Client: How does a binder grip a patch that mixes acidic and basic side chains with exposed tyrosine, proline and leucine? The protein is a putative NAD(P)H nitroreductase from Alteromonadaceae.

Target: MNAIDLLLNRVSYNKLLYPAPQGEQLNNILQAGCNVPDHGGLMPWRFILFKDESLTDLGEIFAEAAEQNQATDEQIAKAKNMPLRAPLIIAVIAKITPEHKIPESEQLITAGCSVHAMQMAAVAQGFQGIWRTGAYAYHPYVQQQLKLGDNEQIVGYLYLGTPDGEVPKKQRPNPAQFVQYW

Starting 65-residue minibinder: NSASEEEQRERRARMRRILSELYEILTELENSPDASEEEKAIIRAIKEAVVRMLNEIMEEDRAAQ

Predicted structure:
């Protein structure tokens, strides 16, 4: 795939099927997640991979979080099944080095670059994905169950798989409206 | 019944693991330098069947509560 076409035509795509990225394909995605601008060389990321039975485990965690928020039975069931909508989920954790000359905001931005780079590496190899956050990125029970440390936060869940059908092309805003020449 | 649904959910999760492992093994065999083109074609056909089974399980999970 041409690199410019990749960057200009990517979309968030949620109709994900098997096969998931694996072996060298998965290694390429994870390596891309490690090859992002990283001021100070802090490597402020770590990845939790959910596949097969662990997708079900993640669903149980989401369901319990929804129950703690007094969700309806329908909402709890939806939360429980959300991770089963992809054959692979990568939870991306920002691992912040506190009290460093490199601001925490830069470290968090680097972890966000990691998510995007991994999604682009997946698309370059013929997969598709969607970066989700929502309630289960910020819920204390989820953070505890995923064993996040004090200086860690969930940047997002990258859902990855084989696209089900054609991937649409979307109109993008004209960049001129966001540009100022100094 | 919730217990029956939970048992089916666990069975599907185990089947996803087994089929995913089979898919990985088949991929390694397909990529082996020792595999003939005839052997690769057979492996690809089996992989397609495994993928169909995995995607059927995924659809069952999406339809379940």
């Amino acid at each position: 795939m041409n690199a410019i076409d990749l960057l200009l035509n990517r979309v968030s795509y949620n109709k994900l099927l098997y096969p998931a990225p694996q072996g060298e394909q998965l290694n390429n995605i994870l390596q891309a997640g490690c090859n992002v601008p990283d001021h100070g060389g802090l490597m402020p990321w770590r990845f939790i991979l959910f596949k097969d039975e662990s997708l079900t485990d993640l669903g149980e965690i989401f369901a319990e979080a929804a129950e703690q928020n007094q969700a309806t039975d329908e909402q709890i069931a939806k939360a429980k099944n959300m991770p089963l909508r992809a054959p692979l989920i990568i939870a991306v954790i920002a691992k912040i080095t506190p009290e460093h000359k490199i601001p925490e905001s830069e470290q968090l931005i680097t972890a966000g670059c990691s998510v995007h780079a991994m999604q682009m590496a997946a698309v370059a190899q013929g997969f598709q994905g969607i970066w989700r956050t929502g309630a289960y990125a910020y819920h204390p029970y989820v953070q505890q169950q995923l064993k996040l440390g004090d200086n860690e936060q969930i940047v997002g869940y990258l859902y990855l798989g084989t696209p089900d059908g054609e991937v649409p092309k979307k109109q993008r805003p004209n960049p001129a409206q966001f540009v100022q020449y100094w | 019944n919730s217990a029956s649904e939970e048992e089916q959910r666990e069975r599907r999760a185990r089947m996803r693991r087994i089929l995913s492992e089979l898919y990985e093994i088949l991929t390694e065999l397909e990529n082996s330098p020792d595999a003939s083109e005839e052997e690769k074609a057979i492996i690809r056909a089996i992989k397609e069947a495994v993928v169909r089974m995995l995607n059927e399980i995924m659809e069952e999970d999406r339809a379940a509560q």

Consultant: It has to cover the nonpolar surfaces while giving nearby polar groups partners to replace water. Every structure and binding effect here is computed, not measured. Each mutant is compared with the parent, the best binder so far.

Client: What does A13N+R16Y+A64L do?

Consultant: It is predicted to be strongly deleterious, leaving no reliable pose. The parent's R16 lies against target Y18 and hydrogen-bonds to it. Tyrosine may not reproduce that, but the other changes could also be responsible.

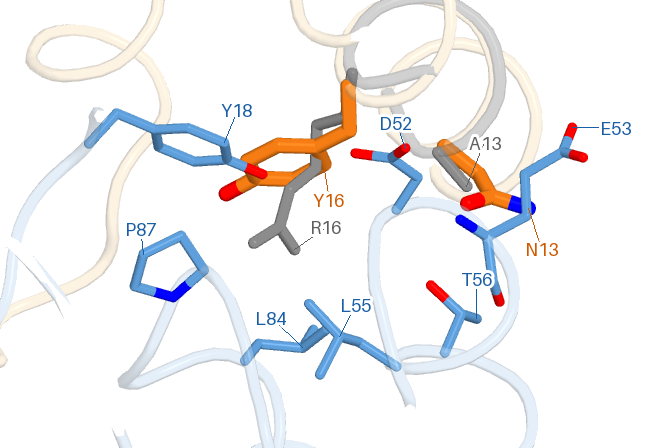
R16Y and A13N overlaid near target Y18 and E53, with old side chains gray, new ones orange and target residues blue. Each close-up shows one of several predicted models, with close polar atoms joined by dashes; the text goes by what most predictions agree on, which may be fewer bonds.

Client: And A13N+R14N+N55W?

Consultant: Affinity is expected to fall sharply, and the placement becomes uncertain. Binder N55 hydrogen-bonds to the backbone of target Y18, a close approach that bulky tryptophan might prevent.

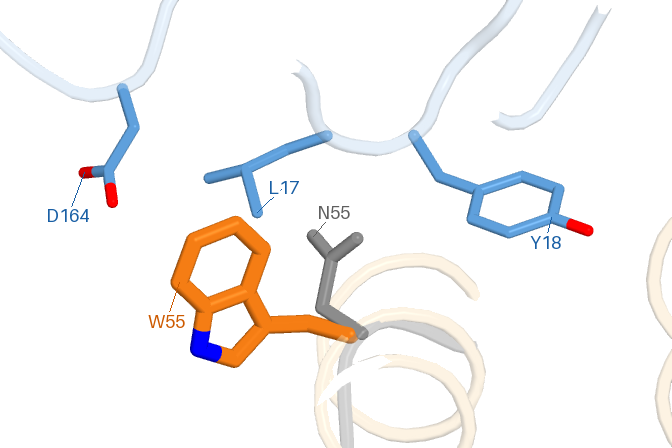
N55W overlaid beside target L17 and Y18.

Client: What about A3L+Q65N?

Consultant: That is predicted to be neutral. Binder position 3 has no lasting target contact, and position 65 only grazes target A77 and N81, then A77 alone.

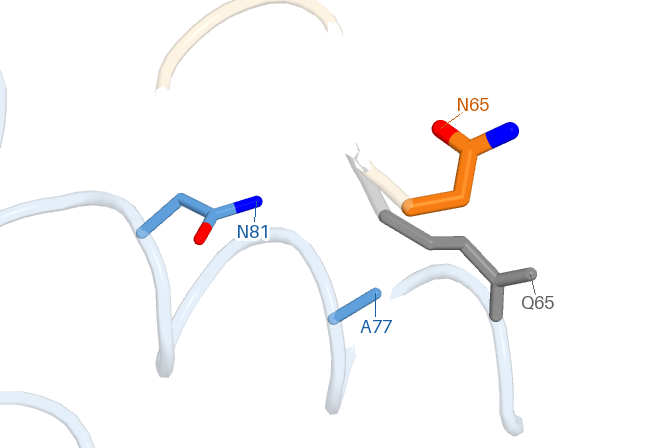
Q65N near target A77 and N81.

Client: S20K+D61E?

Consultant: The pair is predicted to be severely deleterious, with no dependable pose. Binder S20 hydrogen-bonds to target D52, and D61 rests on target L84. Lysine complements aspartate in charge but may be too long here.

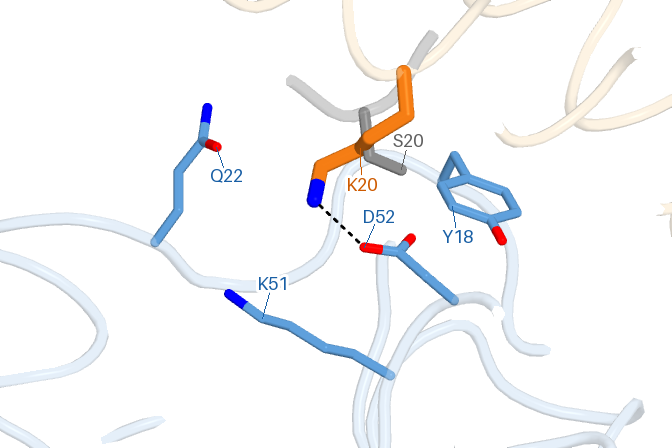
S20K near target K51 and D52.

Client: How does E10R+L54Q fare?

Consultant: It is expected to enhance affinity and becomes the parent. Binder Q54 lies on target Y18 as leucine did, while R10 makes no steady contact. Added positive charge may suit the acidic target helix nearby, but the contacts don't explain the gain.

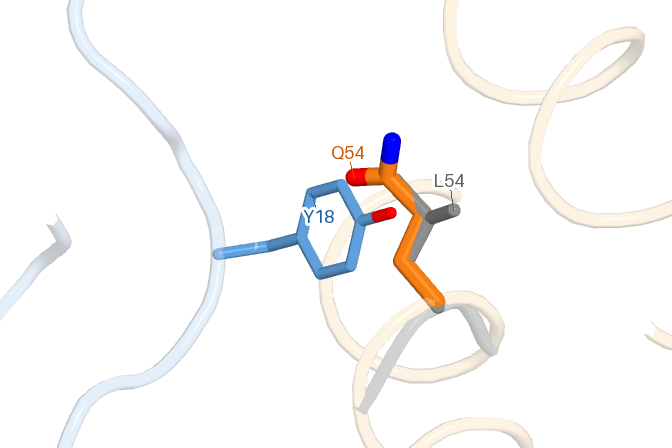
L54Q beside target Y18.

Client: A13F+R14G+N55D?

Consultant: A large drop in affinity is expected, and no clear pose emerges. Binder A13 sits against target E53, perhaps leaving little room for a ring. Glycine can also loosen a helix, and aspartate lacks N55's hydrogen-bond donor.

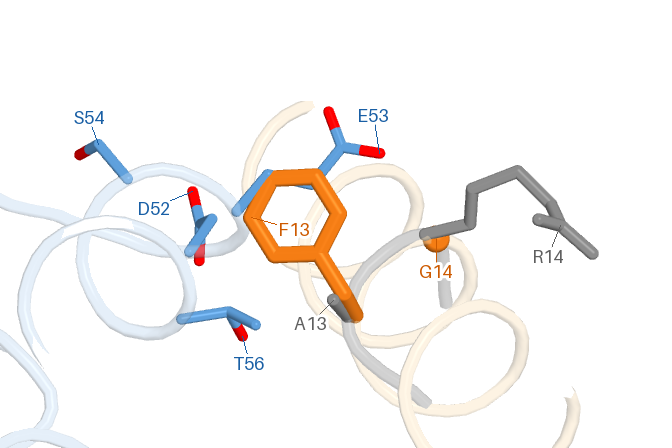
A13F and R14G overlaid near target E53 and T56.

Client: What happens with V51A?

Consultant: It is predicted to be beneficial and is carried forward. The side chain, in the binder's second helix, leaves target P19 but still touches Y18. Binder R10 gains contact with target T56, and R62 with target L84, although R9 loses its salt bridge to target E60. The smaller residue may let the helices settle differently.

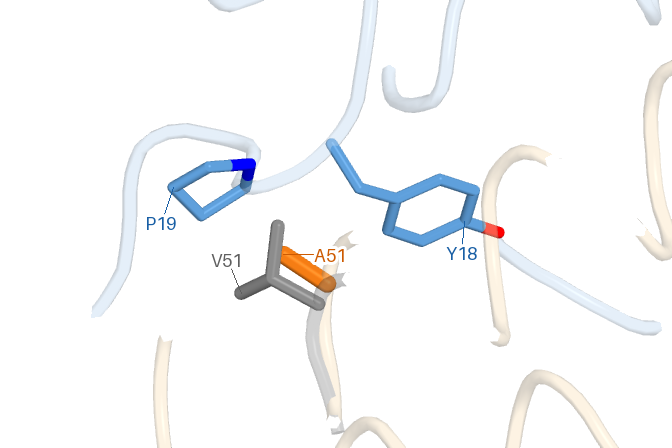
V51A beside target Y18 and P19.

Client: Y23R+A64P?

Consultant: This mutant is expected to reduce affinity greatly and has no trustworthy pose. It removes the binder ring covering target P19 and Q22, and proline could distort the helix end where the backbone hydrogen-bonds to target N81.

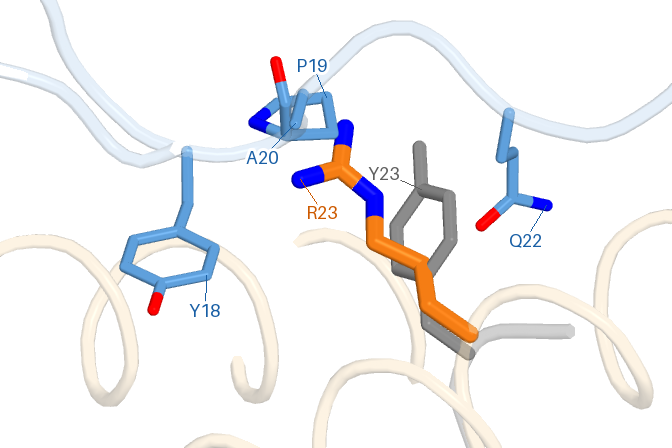
Y23R overlaid near target P19 and Q22.

Client: And S20T?

Consultant: The predicted effect is neutral, so serine stays. Threonine preserves the hydroxyl and the hydrogen bond to target D52. A salt bridge from binder E24 to target K51 appears without evident benefit.

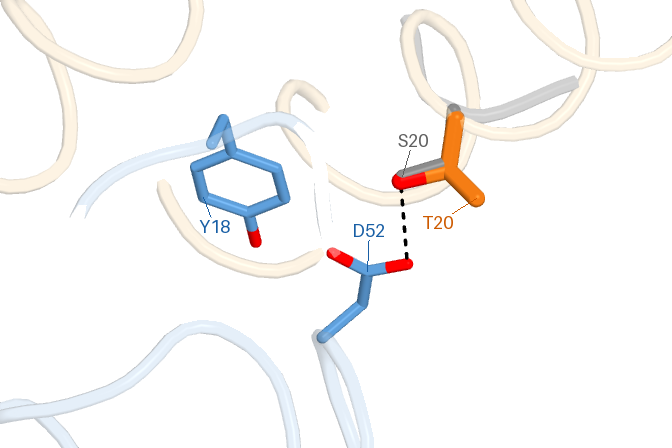
S20T near target Y18 and D52.

Client: What of R12Y+S20T+A45E?

Consultant: Together they are expected to enhance affinity, giving a new parent. Binder T20 still bonds to target D52, while R62 gains a backbone hydrogen bond to target N81 and releases R85. Neither Y12 nor E45 steadily touches the target. Since S20T alone is neutral, they may help indirectly, but the contacts leave that unexplained.

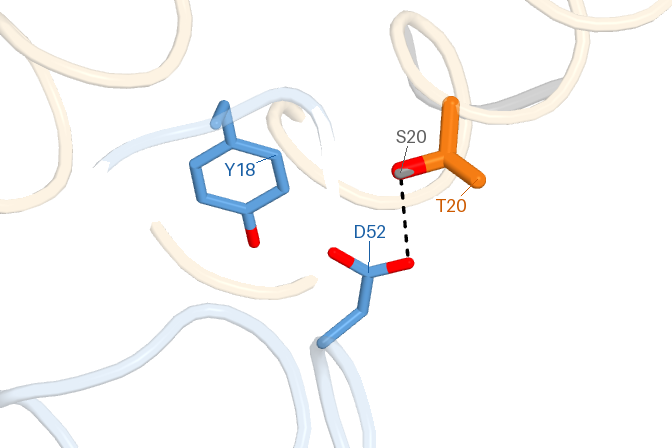
S20T from the combined mutant, near target Y18 and D52.

Client: A13K+R16L?

Consultant: The prediction is strongly deleterious. Binder K13 forms a salt bridge with target D57, but R10 loses its own, so the lysine may merely displace it. Binder L16 still touches target Y18 but cannot supply arginine's hydrogen bond.

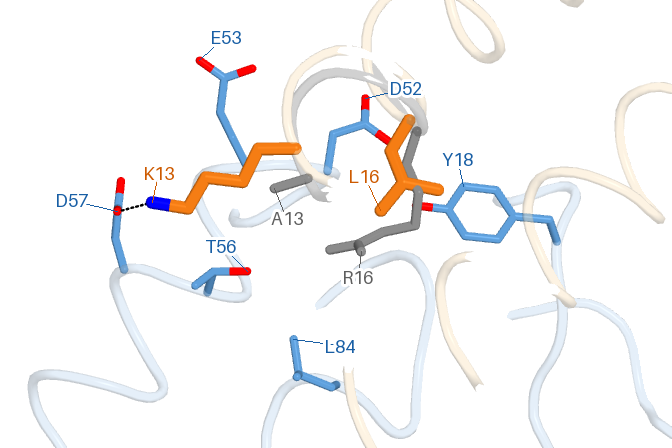
A13K and R16L near target Y18, E53 and D57.

Client: How about R9W+R10N+Q54L?

Consultant: Affinity is expected to drop steeply, and the binder docks differently. Position 9 moves from target K80 to the patch around Y18 and L84, position 10 from target D57 to Y18, and position 54 from Y18 to target N81. The lost arginines may help orient the first helix.

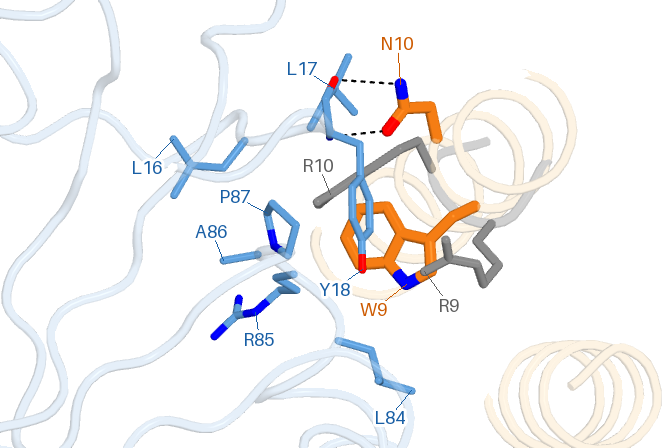
R9W and R10N near target Y18 and L84, with the old binder overlaid on the new pose.

Client: R9K+R14A+R62P?

Consultant: That is predicted to be highly deleterious. Binder K9 pairs with target E60 but sits near the like-charged K80, and A14 only brushes target E53, as arginine did. Proline loses R62's packing and hydrogen bonds with target N81 and L84, plausibly a major cost.

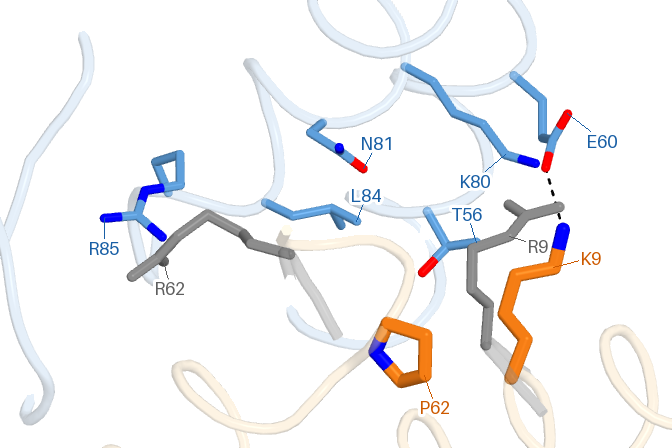
R9K and R62P near target E60, K80, N81 and L84.

Client: What does Q54M do?

Consultant: It is expected to reduce affinity. Methionine still lies on target Y18, but binder A51 loses touch with that ring. This single change suggests that a polar amide suits the spot better than a greasy chain.

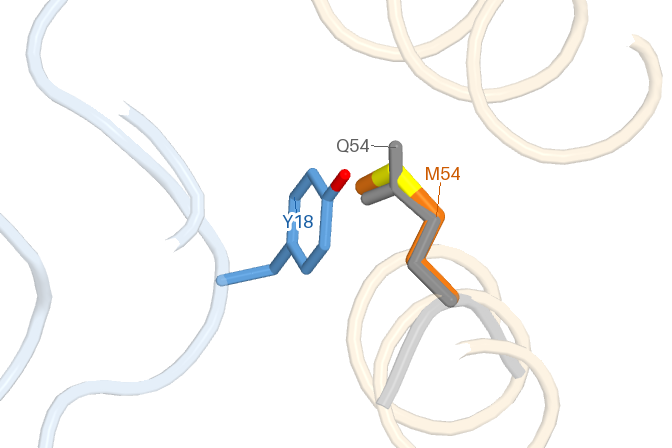
Q54M beside target Y18.

Client: R17H+T20K+N55F?

Consultant: The set is predicted to be severely deleterious, with no settled pose. It replaces the binder side chains that form a salt bridge to target E53 and hydrogen bonds to D52 and the Y18 backbone. Any of those might matter.

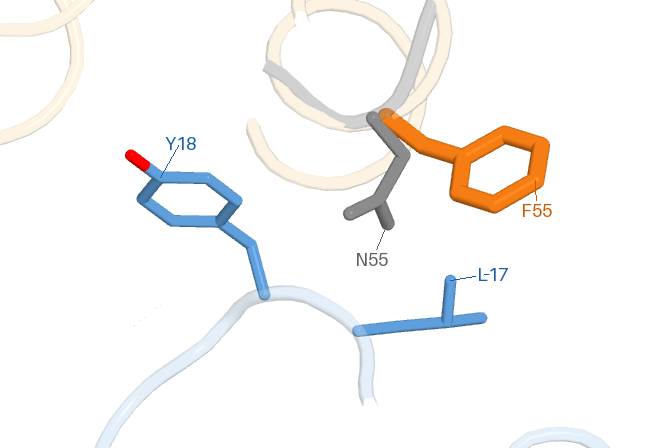
N55F overlaid beside target L17 and Y18.

Client: And R10M+A13L+Q54I?

Consultant: Expect greatly reduced affinity. Binder M10 loses arginine's hold on target T56 and D57, and L13 only skims T56. Binder I54 stays on target Y18, but R16 comes off it. Nonpolar replacements seem ill suited to this acidic stretch.

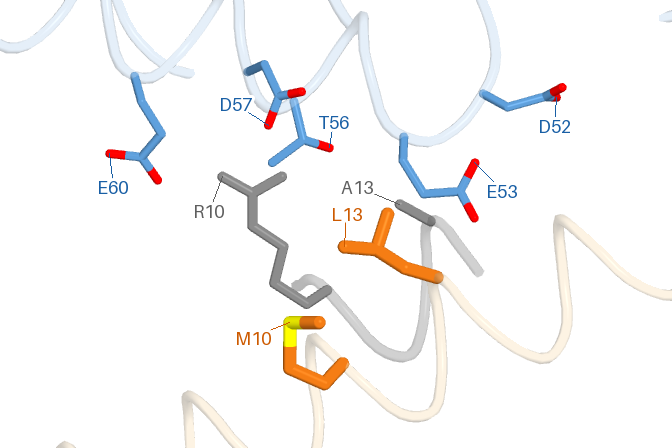
R10M and A13L near target E53, T56 and D57.

Client: R10I+R16K+N55G?

Consultant: A strongly deleterious effect is predicted, and the docking is unresolved. Binder R10's salt bridge and N55's amide are gone. Lysine keeps R16's charge but lacks its flat guanidinium group, which may suit target Y18.

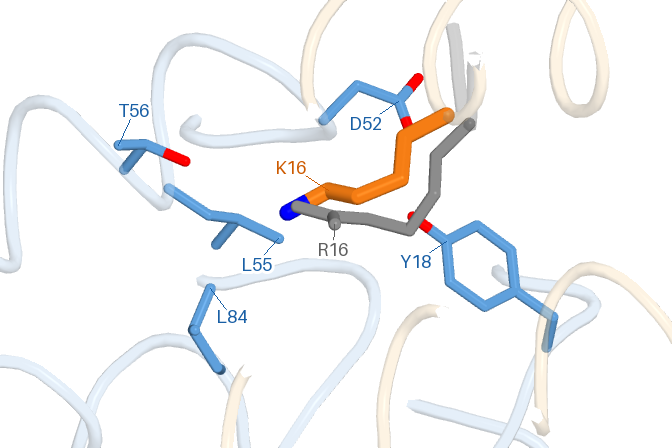
R16K overlaid near target Y18 and D52.

Client: What about R10Y+A51L?

Consultant: It is expected to reduce affinity. Binder Y10 trades the salt bridge with target D57 for a hydrogen bond, and L51 reaches target P19 as valine does. Either lost charge or added bulk could be responsible.

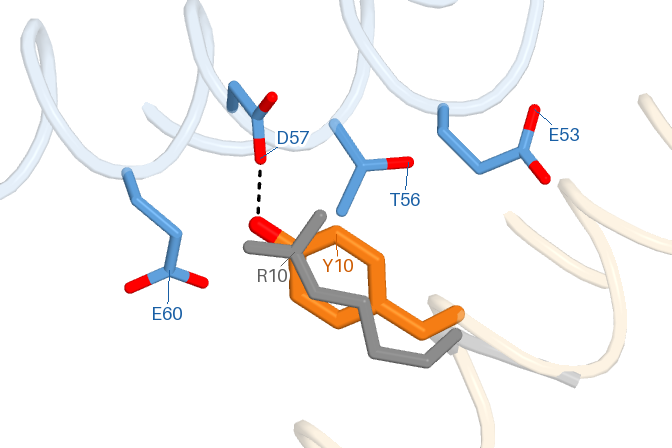
R10Y near target T56 and D57.

Client: Which design comes out best?

Consultant: The one carrying E10R+R12Y+S20T+A45E+V51A+L54Q, which is predicted to bind far better than the start.

Its sequence: NSASEEEQRRRYARMRRILTELYEILTELENSPDASEEEKAIIREIKEAVARMQNEIMEEDRAAQ

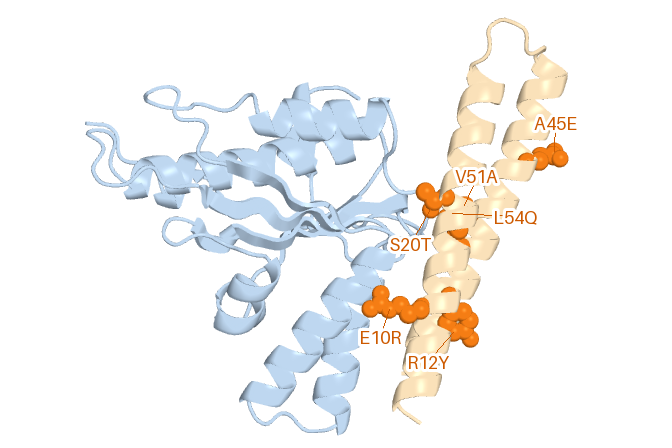
The final complex, target pale blue and binder pale orange, with side chains that differ from the start as orange spheres.

Client: So what does this target want?

Consultant: The predictions favor surrounding target Y18 with binder R16, a small A51, polar Q54, nonpolar M58 and N55, whose amide bonds to the backbone. Along the acidic stretch they favor binder arginines at 10 and 17 for target D57 and E53, alanine at 13, and serine or threonine at 20 for target D52. At the edges, binder Y23 covers target P19 and Q22, R9 rests on target K80, and R62 holds target N81 and L84.

They disfavor larger residues at binder position 13, lysine at 20, replacing R16 or N55, and proline late in the second helix, although those changes only appear in combinations. The cleanest evidence is beside target Y18, where predicted affinity favors alanine over valine at 51 and glutamine over methionine at 54.